Editing a minibinder against indole-3-glycerol-phosphate synthase

One lysine stood out at this site, a charged strand residue among leucines and isoleucines. It belonged to the target, an indole-3-glycerol-phosphate synthase sequence from unclassified Candidatus Altiarchaeales. All structures and binding effects here were computed, not measured.

Target: MKRHPQTEFERKSLIESIKGAKKEGRRAIIGEAKRKSPSLGVINETDVCDAALQIEKGGACGVSILTDKNFGGMVDDLARVKERINLPVLRKDFIIDEFQVHESCAHGADAVLLISTILKDKTVDFARLARKLGMEALVEVYGKEDLDHALNSDAKLIAVNNRDLRTQKVLIVN

Starting binder: MDIGDFSIVLAGDDDGDPIRALIPSVDDSTDFEEFLKEDDDLDAIEENVTNKEIVKEIVRRWKR

Computed backbone of the complex, before any changes:
Amino acid sequence: MKRHPQTEFERKSLIESIKGAKKEGRRAIIGEAKRKSPSLGVINETDVCDAALQIEKGGACGVSILTDKNFGGMVDDLARVKERINLPVLRKDFIIDEFQVHESCAHGADAVLLISTILKDKTVDFARLARKLGMEALVEVYGKEDLDHALNSDAKLIAVNNRDLRTQKVLIVN
Amino acid sequence: MDIGDFSIVLAGDDDGDPIRALIPSVDDSTDFEEFLKEDDDLDAIEENVTNKEIVKEIVRRWKR
Repeated sequence: MKRHPQTEFERKSLIESIKGAKKEGRRAIIGEAKRKSPSLGVINETDVCDAALQIEKGGACGVSILTDKNFGGMVDDLARVKERINLPVLRKDFIIDEFQVHESCAHGADAVLLISTILKDKTVDFARLARKLGMEALVEVYGKEDLDHALNSDAKLIAVNNRDLRTQKVLIVN
Repeated sequence: MDIGDFSIVLAGDDDGDPIRALIPSVDDSTDFEEFLKEDDDLDAIEENVTNKEIVKEIVRRWKR
């Protein structure tokens, strides 16, 4: 049994948690913790933690936390949730500055969302930074050009966006 | 700009096909344990992946 310093977070692998669910014959589910009725400028941190606990109790393999203030989130929600649950925690936000990757690590995130449409050629640098800090990178793609950015970043976790920004029914790969 | 509107994550597996993880959108009032028992709802989430061609391409390129 190993004790950690009081200021360190135990990193969890989202990839390994997903694989573990498959090995056990379970669906791999990542639950998104959202607030029921967000009020403008008012954040109930207990609601996010309660949602994360329900997701864990339900048998999910990971928890996604929206830290964007437009969705009623904040970066501190990562640490709060991480202290309460044992699942990997994914940060969902618009990561556009390497400081945000360091910030995610400092608050206990296990994985960070990287939007390849936004980051483009920088996707590889952000993914490498995330991995260097001990996190996993989840790279979101819309089409073929985005997929090339994701694969050039050696992504092992790829999210395929539901929306087709170029068409409603036919995707054009560039 | 909308953030992270996706229902599926593909996890690479060196020895096999990528593993699909579903990301249902639920709120803090959802009884998540009961939600996960609803196979029809989970099947609907998987079927609602709108960019099936990119999913196929990821599978092909990772199987290499």

That lysine, target K92, hydrogen-bonded to the backbone of binder G4. Nearby, the 64-residue binder paired its first strand with the target around I158 and its second around I30, while its last helix lay against target L147 and L151. Each variant was compared with the parent, meaning the best design so far. Edits always refer to the binder.

1. Introduced into the binder, D2K/D5N/T50K/N51D compromised predicted affinity. Loop residues D2 and D5 had both formed salt bridges with target R163, which neither lysine nor neutral asparagine could replace. Positions 50 and 51 also lost their hydrogen bonds to the target backbone. These polar losses probably outweighed the new backbone pairing at binder F6 and I8.

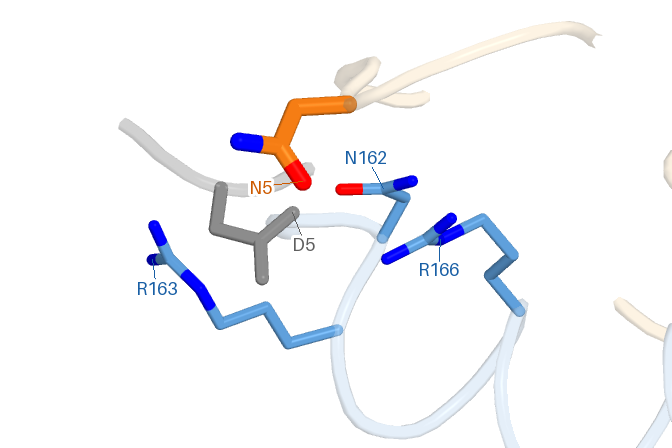
D5N near target N162, R163 and R166, with the old side chain gray, the new one orange and target residues blue. In every panel, a dashed line is a polar contact in that particular model; only those that persist from model to model count as bonds in the text.

2. Next came V9I/A11L/I23V/D27K, which greatly diminished predicted binding. On the first strand, V9 had touched target L138 and A11 target I18. In a shifted pose, I9 only grazed target L157 and I158, and L11 met target K156. Bulkier side chains may have displaced the strand. V23 still touched target I30, and position 27 stayed free.

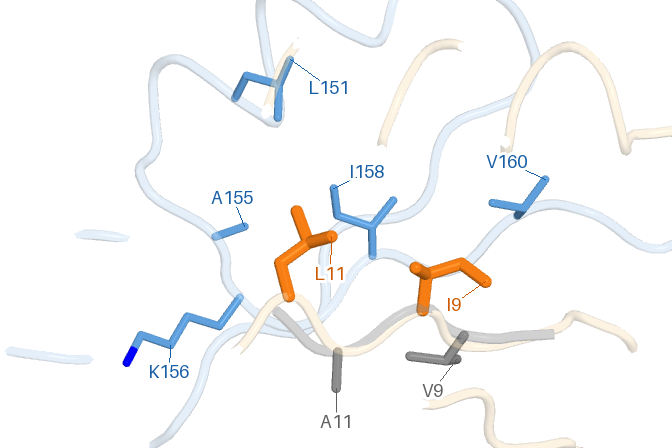
V9I and A11L with target K156, I158 and V160.

3. Versus the parent, M1W/A11M was predicted to bind worse. The terminal tryptophan added target K92 to the existing F94 contact, and M11 reached beyond target I18 to I15, K19 and L157. However, binder A21 left target I30, so the extra bulk may have disturbed the neighboring strand.

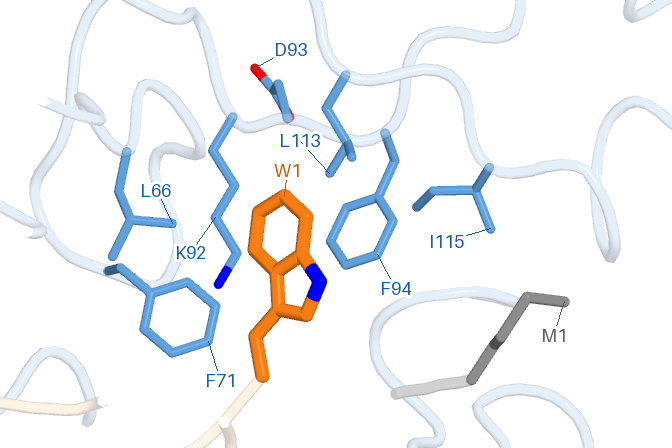
M1W with target F71, K92 and F94.

4. With E38V, the binder was predicted to hold the target far more loosely, and no reliable pose emerged. Loop residue E38 had made no lasting target contact, so the contacts did not explain this.

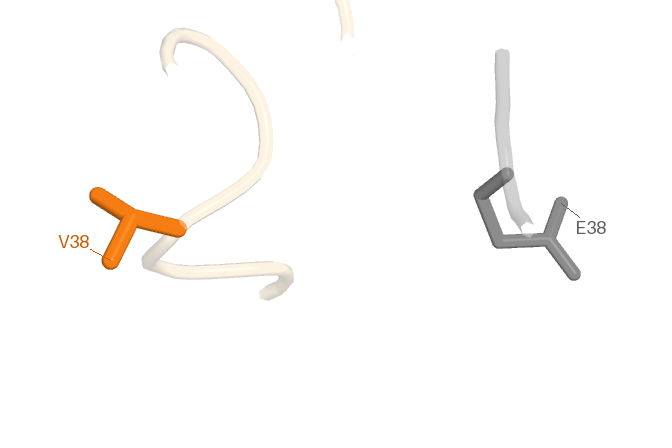
E38V overlaid on the parent's pose, with no target residue close enough to draw.

5. The modeled complex suggested that I8L/V9Y loosened binding. L8 now touched target L138, formerly V9's partner, while Y9 took over L10's backbone hydrogen bond to target I158. The strand had apparently slipped by one residue, perhaps to accommodate the tyrosine.

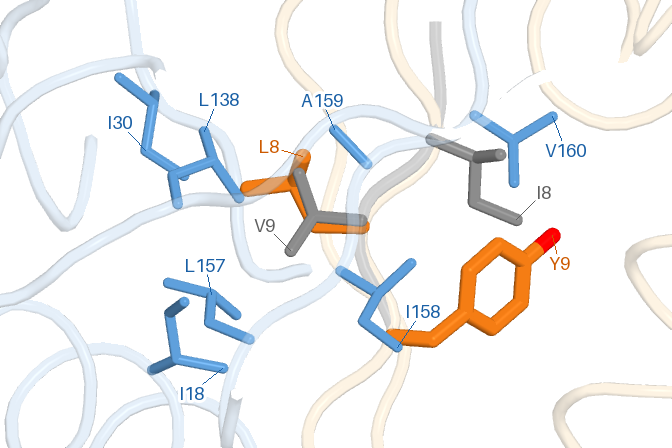
I8L and V9Y with target L138, I158 and V160.

6. All told, D13G/D27E/F32E/R61T was expected to bind far more weakly and gave no dependable pose. Helical F32 had covered target I29, G31 and I55, a nonpolar patch ill suited to glutamate. R61 had formed a salt bridge with target D148, and D13 had touched target K19. Any of these losses could have mattered.

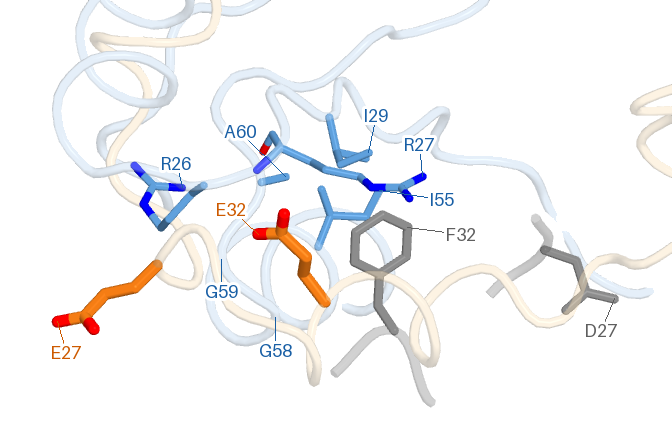
F32E and D27E overlaid on the parent's pose, with target R27, I29 and I55.

7. G4H/F6T/D43Y/R61M sharply compromised predicted affinity, leaving the pose uncertain. Threonine was probably too small to replace F6 against target L113, L138, E140 and A159, and histidine may have crowded the G4 loop at target K92. The other edits removed the charges that had paired with target R27 and D148.

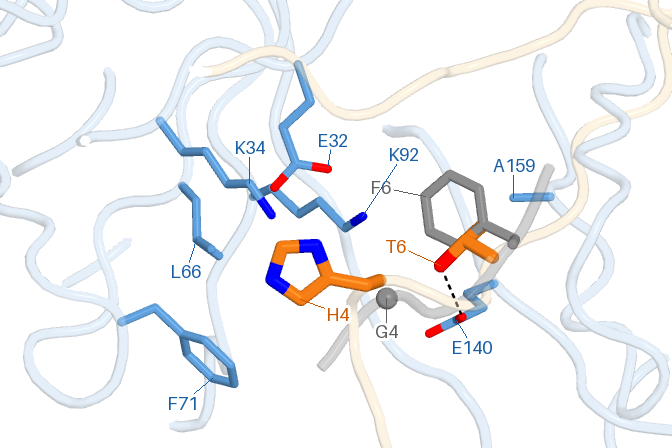
F6T and G4H with target K92, E140 and A159.

8. Here S7G/F35L/E38V/T50K was examined, and it enhanced predicted binding. S7 had hydrogen-bonded to target N162, whereas G7 and its neighbor I8 paired with the backbone of target V160, plausibly extending the shared sheet. V38 gained contact with target R26, L35 brushed target R27 and I29, and K50 kept a hydrogen bond to target N162 while reaching D164. No edit could be credited separately, and E38V had fared badly alone. This became the parent.

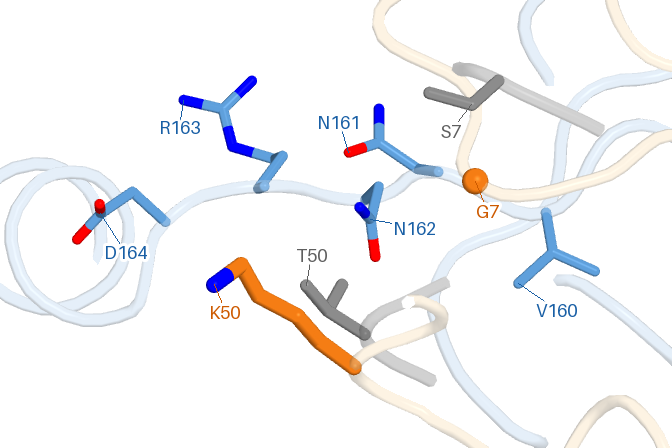
T50K and S7G with target V160, N162 and D164.

9. Versus the new parent, D5R/D28L was predicted to bind far worse. R5 kept the backbone hydrogen bond to target N162, and position 28 remained marginal. The clearer losses were nearby, where binder P24 stopped pairing with target E32 and binder V26 left target G31 and I55. Removing acids near basic target residues may have unsettled both loops.

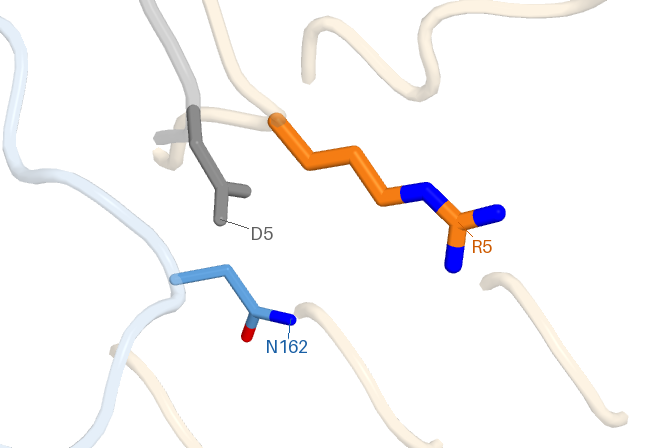
D5R beside target N162.

10. Once I3V/V26L was introduced, modeled binding became far looser, with no trustworthy pose. I3 had nestled among target L66, K92, D93, F94 and L113. V26 had touched target G31 and I55 while pairing with the E32 backbone. Either the shorter side chain at 3 or the longer one at 26 could have spoiled a close fit.

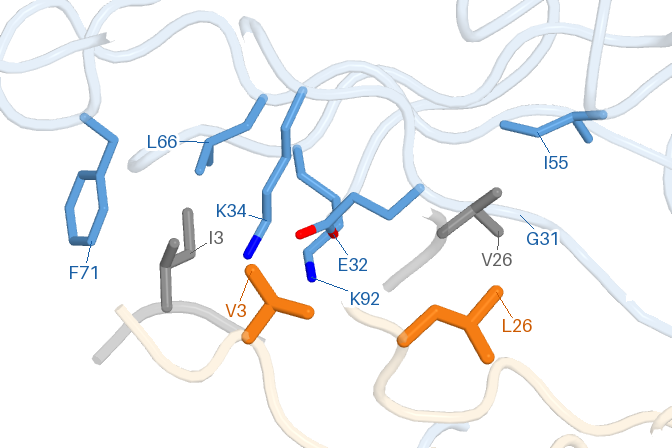
I3V and V26L overlaid on the parent's pose, with target G31, I55, L66 and K92.

11. The model suggested that G12R/S25E tightened binding. R12 kept glycine's backbone hydrogen bond to target K156 and also rested against that residue. In the loop, E25 turned serine's hydrogen bond with target K34 into a salt bridge, though it came close to the like charge of target E32. Either gain might have been responsible, and both edits were carried forward.

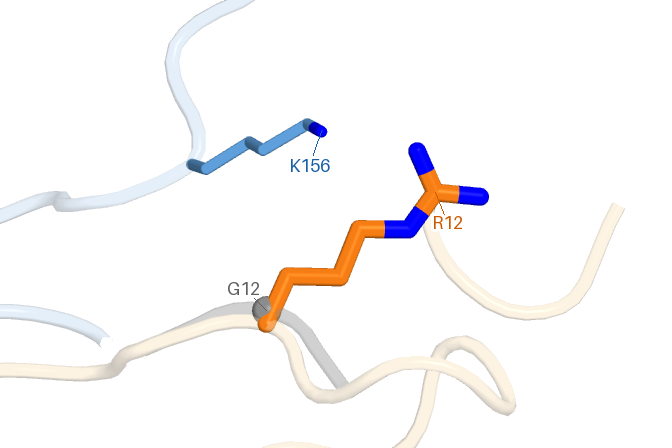
G12R beside target K156.

12. Overall, R20P was expected to bind more strongly. This second-strand position hardly touched the target before or after, but binder A21 regained target I30 and binder D41 formed a salt bridge with target K22, while D5 lost its bond to target N162. Proline may have steadied the backbone, or removing arginine may have eased repulsion near target R27. This became the parent.

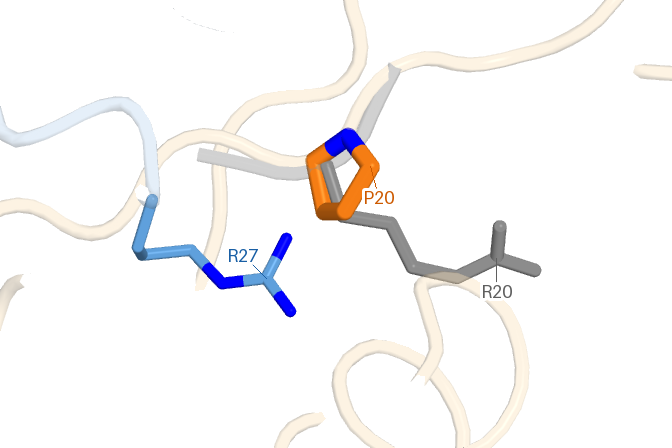
R20P beside target R27.

13. D5N/D39V/A44D/W62F gave a much lower predicted affinity. On the last helix, W62 had hydrogen-bonded to the backbone of target A155 and touched target K156 and I158. Phenylalanine kept I158 but had no ring NH to donate. Although V39 gained target R27 and I29, the pose shifted and binder I3 lost target L66, F71 and D93.

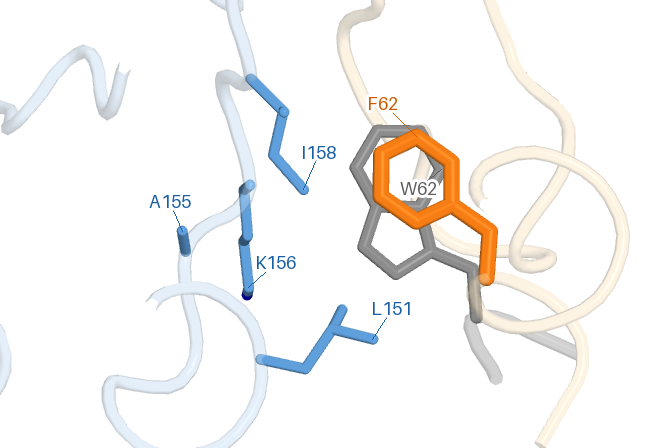
W62F with target L151, A155, K156 and I158.

14. When G7T/E33R was examined, predicted binding was greatly diminished. T7 touched target A159 and N161 but gave up glycine's backbone pairing with target V160, suggesting little room for a branched side chain. Position 33 had no lasting contact either way. Again the pose moved and binder I3 lost part of its pocket.

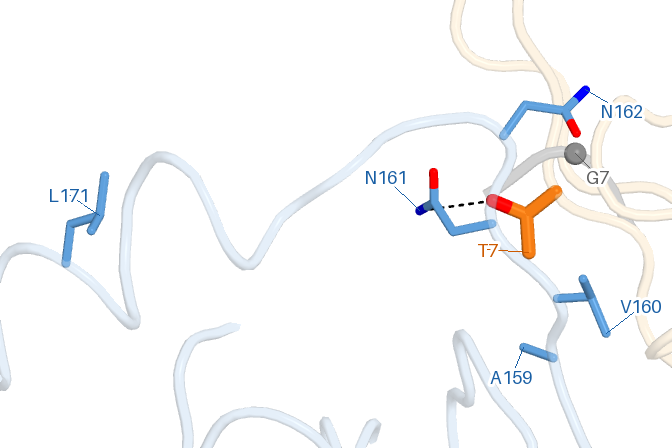
G7T with target A159, V160 and N161.

15. Against the parent, L10I/I19F/D41K/R61M was predicted to bind much worse. I10 preserved the pairing with target I158, but F19 lost target K19. Charge reversal at 41 removed salt bridges to target K22 and R27, and M61 kept target L151 without the bridge to D148. These lost ion pairs may have contributed to the shifted pose.

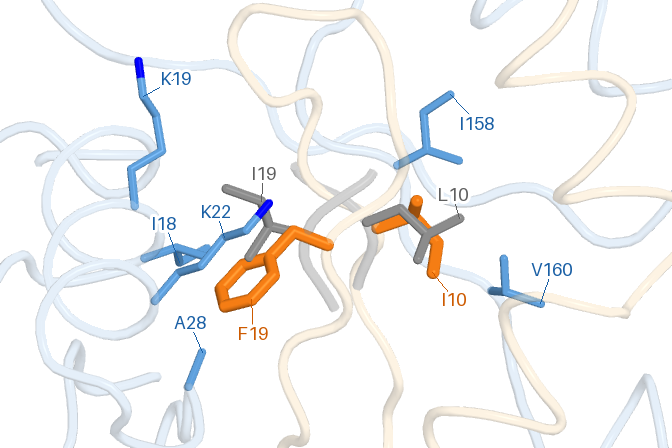
I19F and L10I with target I18, K19, K22 and I158.

16. With I8L alone, modeled binding was looser. L8 still paired with target V160, but binder G7 no longer did, and binder A21 and D41 lost their contacts with target I30 and K22. Beta-branched isoleucine generally favors strands more than leucine does, which may explain the difference.

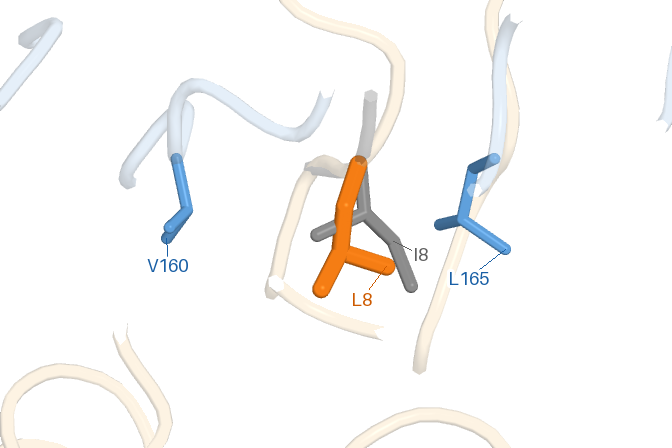
I8L with target V160 and L165.

17. All told, A11L/I19Y was expected to bind more weakly. L11 spread from target I18 to I15, K19, K156 and L157, while Y19 lost target I18 and binder I3 partly left its pocket. As with the earlier enlargements at position 11, a bigger side chain seemed to cost fit elsewhere, though none was tested alone.

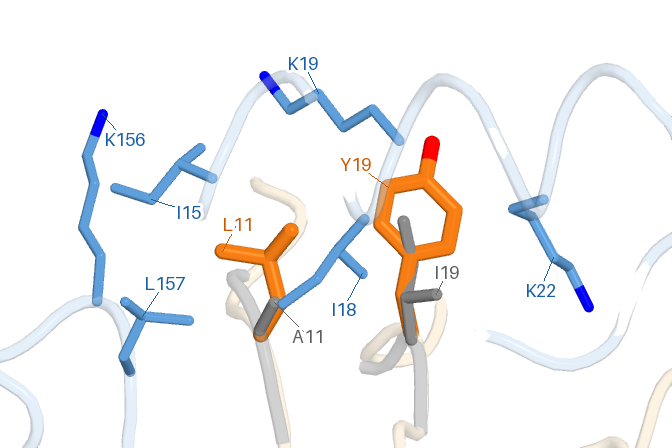
A11L and I19Y with target I15, I18, K19 and K22.

The best design was variant 12, carrying S7G/G12R/R20P/S25E/F35L/E38V/T50K. It had a confidently modeled interface and was predicted to bind far better than the start.

Final binder: MDIGDFGIVLARDDDGDPIPALIPEVDDSTDFEELLKVDDDLDAIEENVKNKEIVKEIVRRWKR

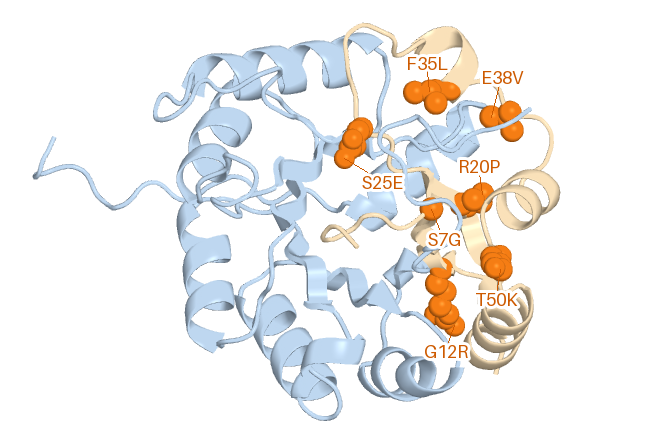
The final complex, with the target pale blue, the binder pale orange and side chains that differ from the start as orange spheres.

The predictions favored a binder that paired backbones along two stretches of the target: binder positions 7, 8, 10 and 12 with target V160, I158 and K156, and binder 22, 24 and 26 with target A28, I30 and E32. Glycine at 7, isoleucine at 8, valine at 9, alanine at 11 and proline at 20 suited that arrangement. Hydrophobic anchors completed it: binder I3 by target L66 and F94, F6 by target L113 and L138, I19 by target I18, V26 and F32 by target I55, and W62 by target I158, with its NH bonded to target A155.

At the edges, the favored designs had acids at binder 25 and 41 facing target K34, K22 and R27, and arginine at 61 facing target D148. The predictions argued against enlarging strand side chains at 9, 11 and 19, shrinking the anchors or removing paired charges, although most of that evidence came from combined edits.